# Side-chain replacements in a nanobody against a bacterial N-acetyltransferase

The target, a bacterial N-acetyltransferase: MGKIIDNTIARRFEMDLEGQIVFANYRIDQNILFINYVESPPELRGTGAAGKLMEGIMGIAKERSYKVVPICSYAVSWIRRHEEYQSLLV

The starting nanobody, our binder: EVQLVESGGGLVQAGGSLRLSCAASGSISGFVVIGWYRQAPGKQRVVVASILIGGLIIYSNSVKGRFTISRDNAKNTVYLQMNSLKPEDTAVYYCWLLTINPRQYWGQGTQVTVSS

Folding the sequences together gives this model.
């Protein structure tokens, strides 16, 4: 159960995993959630941390009725592999 | 400022094909989605196919396997190849673009009529 913090000042979603922060920079405008950048610290690489964050972000987008635009290549690739979330795309 | 101009619509018999074109004038740098919507008489405008930034292509279930969206960046043009057309595909087809600002741009629409 990853707990996602919406850091509205830094405009990023954050997930603390074992003391390490994986995050995604975003912009929200007119009910569109742009996922601009996803970063996993070196300590979490290969652990699926960025994927867990993406799943949580898509859950937030569904809950808040956002349409999603993946900007960065990681987000695009992740959503391409997870067709169940593509209905949330613009 | 971007202008979108559709062409290629017309009357076609069921089972036939049409190719729609959408020419973009002006700069389309910074676009994040470009695609096609359609509106049947008395119905809401609904998405048909989209190309997202990064090349991800999405089709509505009703057109998967029959329609193909593509683009030609050199000509600043997006296409919709429509095969195996059905009367249910009768609609005004609109080219649509979303920029990162965001701003939405719509073409004027082109009529597609599929007769049985």
């Amino acid at each position: 159960m990853g707990k996602i913090i919406d850091n509205t000042i830094a405009r990023r979603f954050e997930m603390d995993l074992e003391g390490q922060i994986v995050f995604a920079n975003y912009r929200i405008d007119q009910n569109i959630l742009f996922i601009n950048y996803v970063e996993s610290p070196p300590e979490l690489r290969g652990t699926g941390a960025a994927g867990k964050l993406m799943e949580g972000i898509m859950g937030i987008a569904k809950e808040r009725s956002y349409k999603v635009v993946p900007i960065c290549s990681y987000a695009v690739s992740w959503i391409r592999r997870h067709e169940e979330y593509q209905s949330l795309l613009v | 400022e971007v202008q979108l101009v559709e062409s290629g619509g017309g009357l076609v018999q069921a089972g036939g094909s049409l190719r729609l074109s959408c020419a973009a004038s002006g700069s389309i740098s910074g676009f994040v989605v470009i695609g096609w919507y359609r509106q049947a008489p008395g119905k809401q405008r609904v998405v048909v196919a989209s190309i997202l930034i990064g090349g991800l292509i999405i089709y509505s279930n009703s057109v998967k396997g029959r329609f193909t969206i593509s683009r030609d960046n050199a000509k600043n043009t997006v296409y919709l190849q429509m095969n195996s057309l059905k009367p249910e595909d009768t609609a005004v087809y609109y080219c649509w673009l979303l920029t990162i600002n965001p701003r939405q741009y719509w073409g004027q629409g082109t009529q597609v009529t599929v007769s049985s």

The site on the target includes strand residues (Arg27, Ile32, Phe34, Val69, Pro70), helical residues (Ser73, Val76, Arg80, Gln86) and loop residues such as Ile71, Leu89 and the terminal Val90. All structures and binding effects described here are computed, and none is measured.

Numbering runs sequentially along each chain, with no antibody scheme. Each step modifies the best design so far, called the reference, and is compared with it.

## 1. I53P

With I53P in CDR2, predicted affinity increases greatly. Binder Ile53 lies against target Ile71, whereas the proline meets target Val69. Binder Leu52 also reaches target Val90, while binder Val32 loses its contacts with target Val69 and Ile71. Proline restricts the backbone and may hold the loop in a shape suited to this nonpolar surface. The variant becomes the reference.

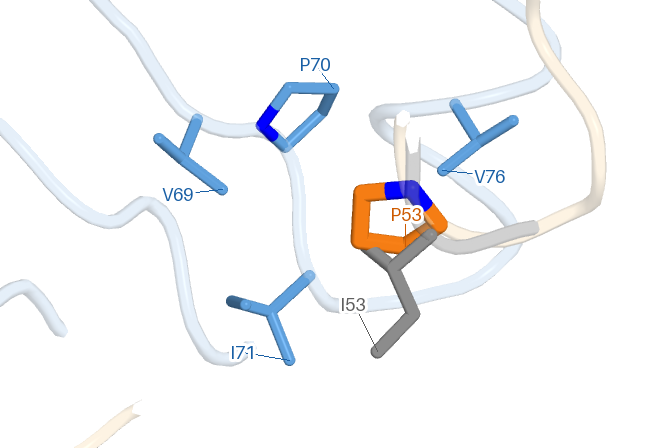
I53P near target Val69, Pro70, Ile71 and Val76, with the old side chain gray, the new one orange and target residues blue. These views use one predicted model apiece and draw its polar contacts as dashes; the discussion ignores those that don't recur across predictions.

## 2. I100V

I100V in CDR3 leaves predicted binding essentially unchanged. The isoleucine touches target Phe34 and Ile71 and makes a backbone hydrogen bond to target Arg27, which the shorter valine only grazes. Binder Val32 regains target Ile71, perhaps offsetting the loss. The reference keeps Ile100.

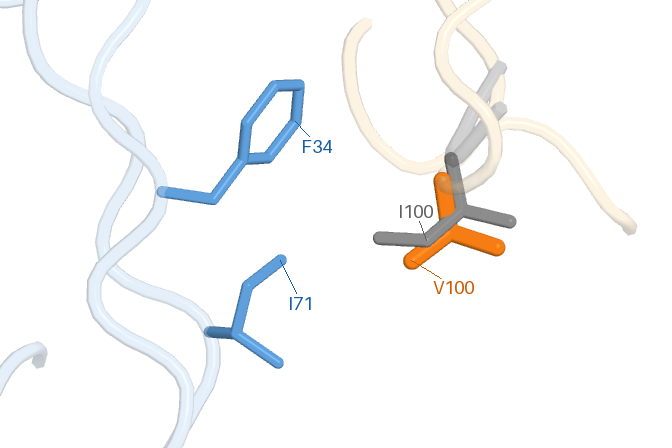
I100V with target Phe34 and Ile71.

## 3. I58L

The CDR2 variant I58L ranks lower. Both side chains rest against target Gln86 and Leu89, so the contacts do not explain the difference. Isoleucine branches closer to the backbone than leucine, which may suit the local conformation better. Ile58 stays.

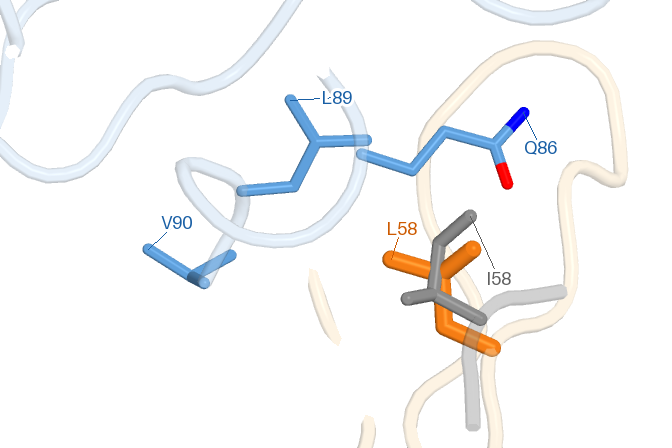
I58L beside target Gln86, Leu89 and Val90.

## 4. L56N

Predicted affinity falls sharply with L56N in CDR2. The leucine lies against target Arg80; the asparagine hydrogen-bonds to it and touches target Val76. Other contacts shift too. Binder Lys64 gains a salt bridge to target Glu83, but binder Leu52 leaves target Leu89 and Val90, and binder Tyr37 replaces Ser50 in bonding to the Val90 backbone. New polar bonds apparently cannot repay the disturbed nonpolar fit, and Leu56 is retained.

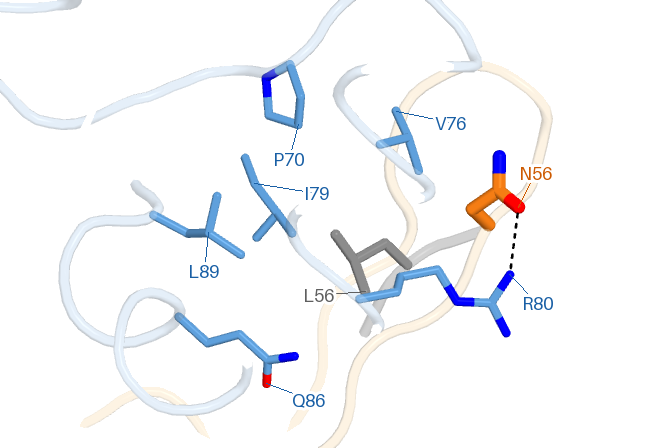
L56N among target Pro70, Val76, Ile79, Arg80, Gln86 and Leu89.

## 5. S50V

S50V in CDR2 is predicted to bind worse. The serine hydrogen-bonds to the backbone of target Val90, while valine offers only nonpolar contact. Binder Val33 and Leu52 both lose Val90, and binder Gln104 loses a hydrogen bond to target Gln30. A small polar group seems to help seat the end of the target chain. Ser50 stays.

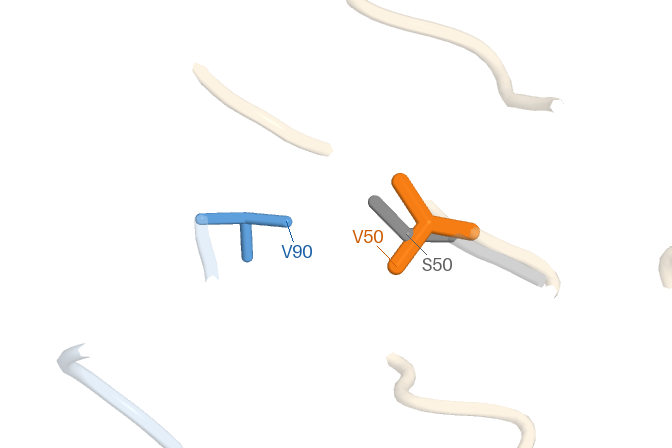
S50V next to target Val90.

## 6. G55A/I58L/N101Y

Combining G55A/I58L in CDR2 with N101Y in CDR3 reduces predicted binding. The contacts hardly change: binder position 55 still skims target Arg80, position 58 meets target Gln86 and Leu89, and position 101 keeps its backbone bond to target Arg27. I58L alone is unfavorable in step 3 and could account for the result. None is carried forward.

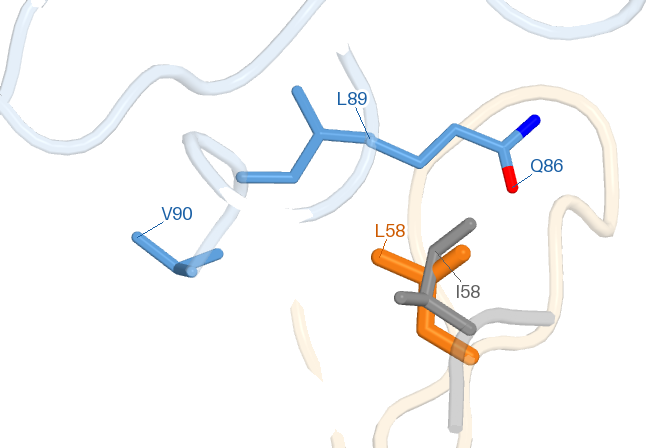
The I58L replacement with target Gln86, Leu89 and Val90.

## 7. P102G

Predicted binding is improved by P102G in CDR3. The proline presses against target Asp29 and Phe34, whereas glycine only brushes these and target Arg27 and Gln30. Binder Gln104 also loses its bond to Gln30. The contacts therefore do not explain the gain, though removing the ring may let the loop relax. This is the new reference.

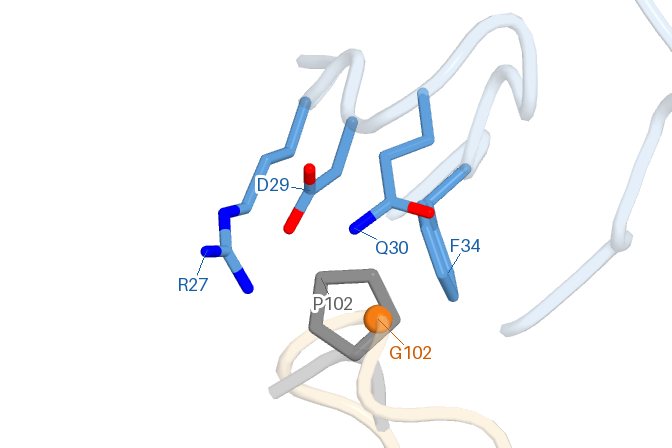
P102G near target Arg27, Asp29, Gln30 and Phe34.

## 8. V33F/L98D/I100W

V33F in CDR1 with L98D/I100W in CDR3 ranks far lower, and the variant cannot be placed reliably on the target. In the reference, binder Val33 touches target Val69 and Val90, Leu98 touches target Ile32 and Phe34, and Ile100 bonds through its backbone to target Arg27. Crowding by the rings or a charge against nonpolar residues could each be responsible. All are discarded.

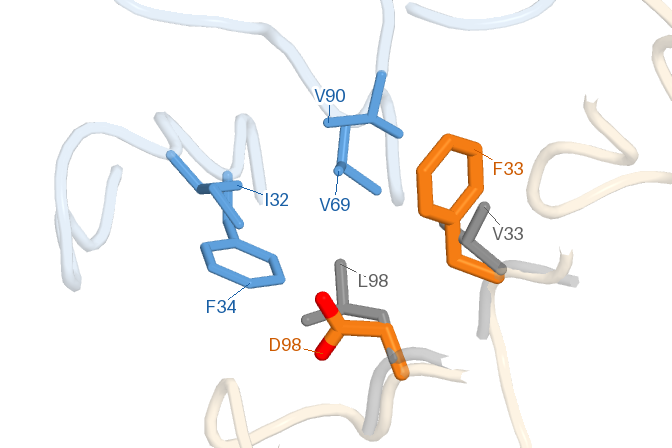
V33F and L98D, laid onto the reference pose, with target Ile32, Phe34, Val69 and Val90.

## 9. P53Y/L56A/L98P

Predicted affinity is much lower for P53Y/L56A/L98P, spanning CDR2 and CDR3, and its binding position is uncertain. In the reference, binder Pro53 meets target Val69 and Ile71, Leu56 meets target Arg80, and Leu98 meets target Ile32 and Phe34. Shortening one leucine while altering the backbone constraints of both loops could disrupt the fit, but the effects cannot be separated. The reference stands.

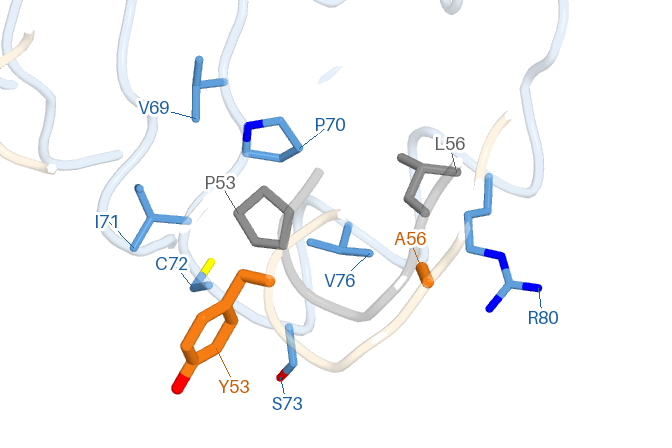
P53Y and L56A with target Val69, Pro70, Ile71, Cys72, Ser73, Val76 and Arg80.

## 10. P53N/G55S/I100T

P53N/G55S in CDR2 plus I100T in CDR3 is predicted to bind far worse. Binder Asn53 exchanges the proline's nonpolar contacts with target Val69 and Ile71 for hydrogen bonds to the backbone of target Pro70 and Ile71, and touches target Val76. Binder Ser55 bonds to target Arg80 as Gly54 lets go, while Thr100 keeps the backbone bond to target Arg27. Polar groups must shed water to form such bonds, so they may gain little here. Losing the proline is another possible cause. None is kept.

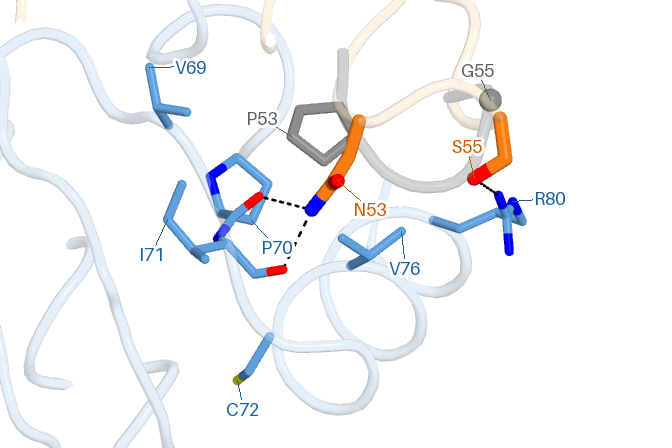
P53N and G55S near target Val69, Pro70, Ile71, Cys72, Val76 and Arg80.

## 11. S50Y

S50Y in CDR2 causes a large drop in predicted affinity. Like serine, tyrosine hydrogen-bonds to the backbone of target Val90, and it adds nonpolar contact. However, binder Leu52 loses target Leu89, Pro53 loses target Val69, and Asn101 loses its bond to target Arg27. Together with S50V, this suggests that size matters here, since preserving the bond is not enough. Ser50 remains.

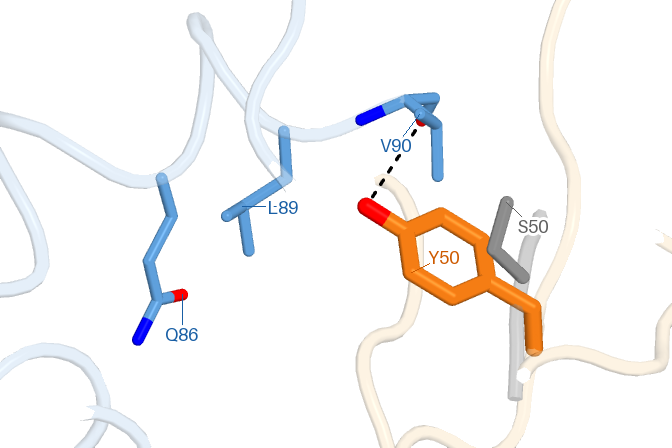
S50Y beside target Gln86, Leu89 and Val90.

## 12. L52F

L52F in CDR2 ranks higher. The leucine touches target Pro70 and Leu89; phenylalanine keeps both and extends to target Val90, although binder Pro53 loses target Val69. The broad ring probably covers this hydrophobic patch more completely. The reference now carries Phe52.

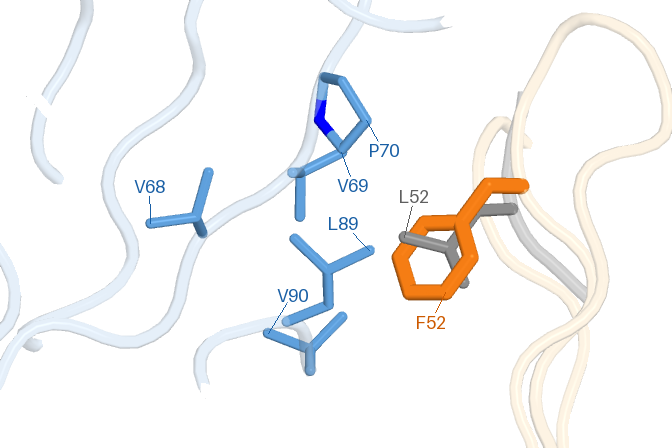
L52F among target Val68, Val69, Pro70, Leu89 and Val90.

## 13. G54L/G55D/N101S

Predicted affinity increases with G54L/G55D in CDR2 and N101S in CDR3. Binder Leu54 preserves the glycine's backbone bond to target Arg80 and adds contact with target Ser73 and Val76. Binder Asp55 still only skims Arg80, and Ser101 keeps the backbone bond to target Arg27. Elsewhere, binder Phe52 gains target Val69 and framework Val47 gains target Val90. Covering the helix with leucine is a plausible cause, but it is not tested alone. All three replacements enter the reference.

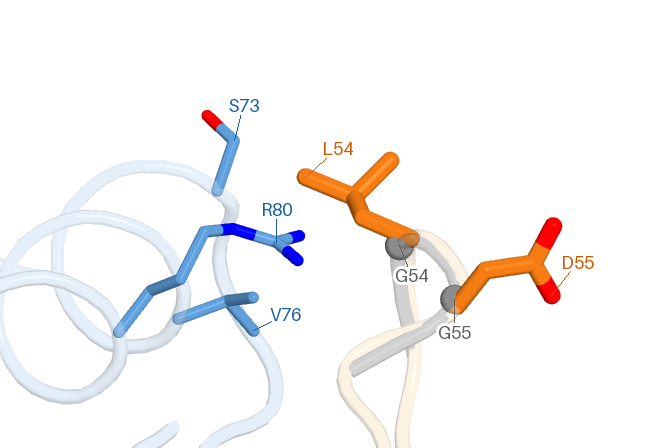
G54L and G55D with target Ser73, Val76 and Arg80.

## 14. W96M

W96M in CDR3 ranks about level with the reference. The tryptophan touches target Val90, while methionine makes no lasting contact with the target. Other binder residues also surround Val90, which may make this contact dispensable. Trp96 is retained.

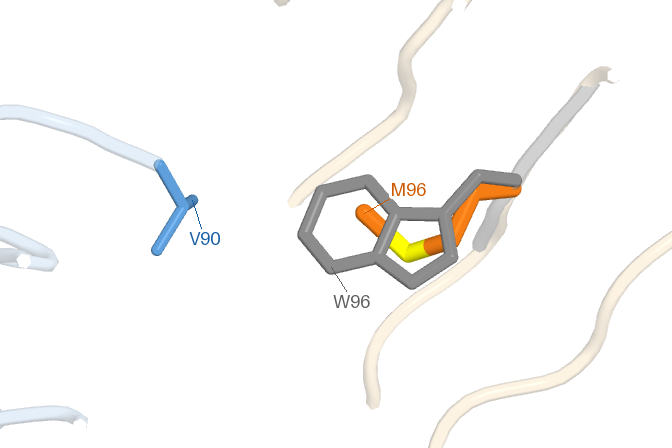
W96M near target Val90.

## 15. S101W

Predicted affinity hardly moves with S101W in CDR3. Both residues hydrogen-bond to target Arg27 through their backbone, as asparagine and tyrosine do here. That bond needs no particular side chain, which probably explains the tolerance. The reference keeps Ser101.

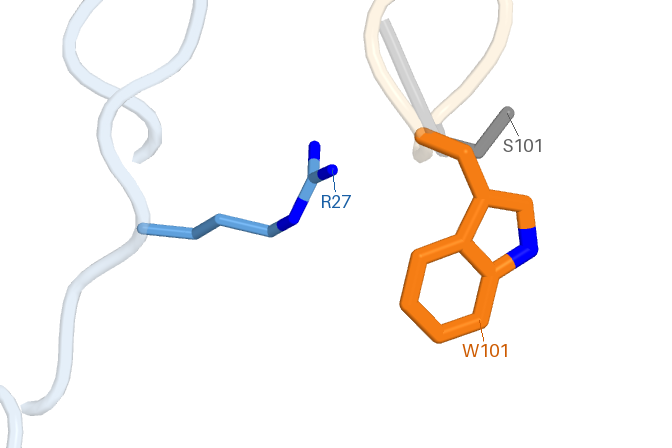
S101W next to target Arg27.

## 16. L54Y/D55E/L98Q

For L54Y/D55E in CDR2 with L98Q in CDR3, predicted binding is reduced. Binder Tyr54 keeps the leucine's contacts and adds target Cys72, while Glu55, like aspartate, only grazes target Arg80. Binder Gln98 retains target Phe34 but loses target Ile32. A polar amide may suit that hydrophobic pair poorly, although the other replacements could contribute. The variant is set aside.

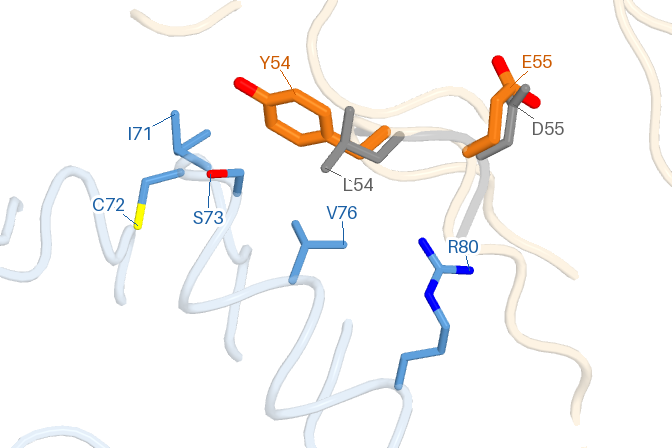
L54Y and D55E near target Ile71, Cys72, Ser73, Val76 and Arg80.

## 17. G102A

G102A in CDR3 makes no appreciable difference to predicted binding. Alanine firms up the glycine's faint contacts with target Asp29 and Phe34 and adds a backbone hydrogen bond to target Gln30. Proline also touches Asp29 and Phe34 yet ranks below glycine, so freedom from its ring seems to matter more than these contacts. Gly102 stays.

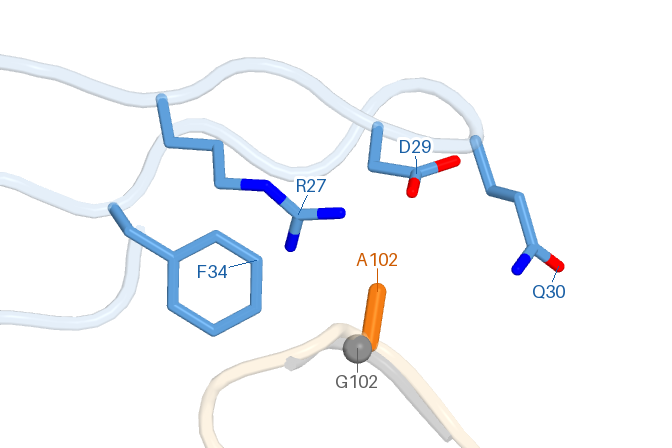
G102A with target Arg27, Asp29, Gln30 and Phe34.

## 18. V32Y

V32Y in CDR1 is predicted to bind much worse. Binder Val32 sits against target Ile71, whereas tyrosine finds no stable partner on the target. Since step 1 succeeds despite losing that contact, the larger problem may be accommodating the bulky ring. Val32 is kept.

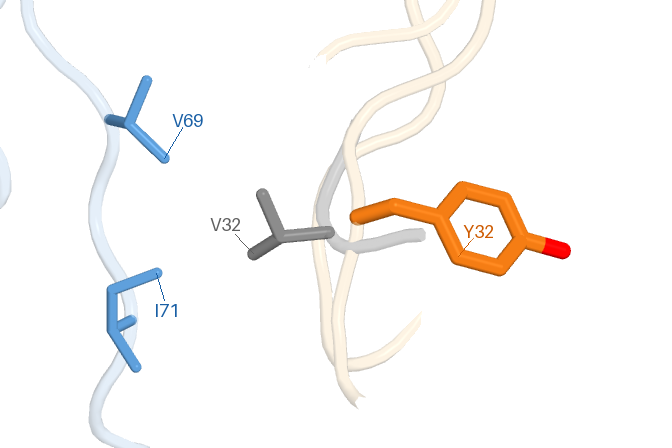
V32Y near target Val69 and Ile71.

## The best design

The reference from step 13 is the best overall, carrying L52F/I53P/G54L/G55D/N101S/P102G. It ranks far higher than the starting nanobody, and its interface is predicted with confidence.

Its sequence: EVQLVESGGGLVQAGGSLRLSCAASGSISGFVVIGWYRQAPGKQRVVVASIFPLDLIIYSNSVKGRFTISRDNAKNTVYLQMNSLKPEDTAVYYCWLLTISGRQYWGQGTQVTVSS

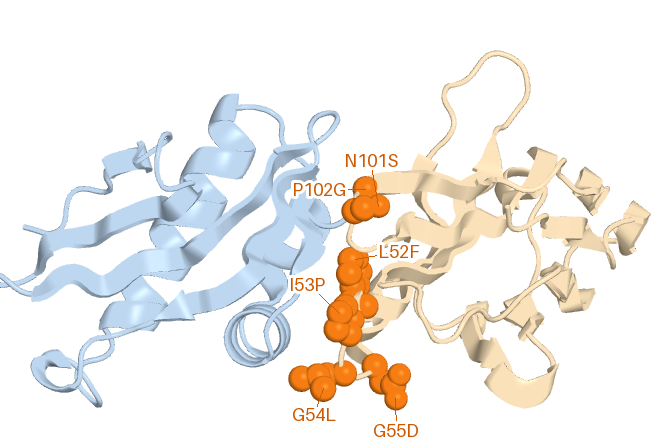
The whole final complex, with the target pale blue, the binder pale orange and side chains that differ from the start as orange spheres.

## What this target wants from a binder

The predictions favor a largely hydrophobic interface centered on CDR2. They prefer an aromatic ring at binder position 52, covering target Val69, Pro70, Leu89 and Val90, with proline at 53 and a small serine at 50 bonding to the target's terminal backbone. Along the helix, binder Leu56 is favored against target Val76 and Arg80, and Ile58 against target Gln86. Binder Leu54 appears to suit target Ser73 and Val76, though its support comes from a combined change.

In CDR1, the predictions favor compact valine at 32. Binder Val33 and Leu98 also meet nonpolar target residues and are worth preserving, but are only tested alongside other replacements. CDR3 holds target Arg27 through the backbone at 100 and 101, tolerates some variation at 96, 100 and 101, and does best with glycine or alanine at 102.

The predictions argue against bulky rings at binder positions 32 and 50, leucine at 58, and trading nonpolar contact in CDR2 for extra hydrogen bonds.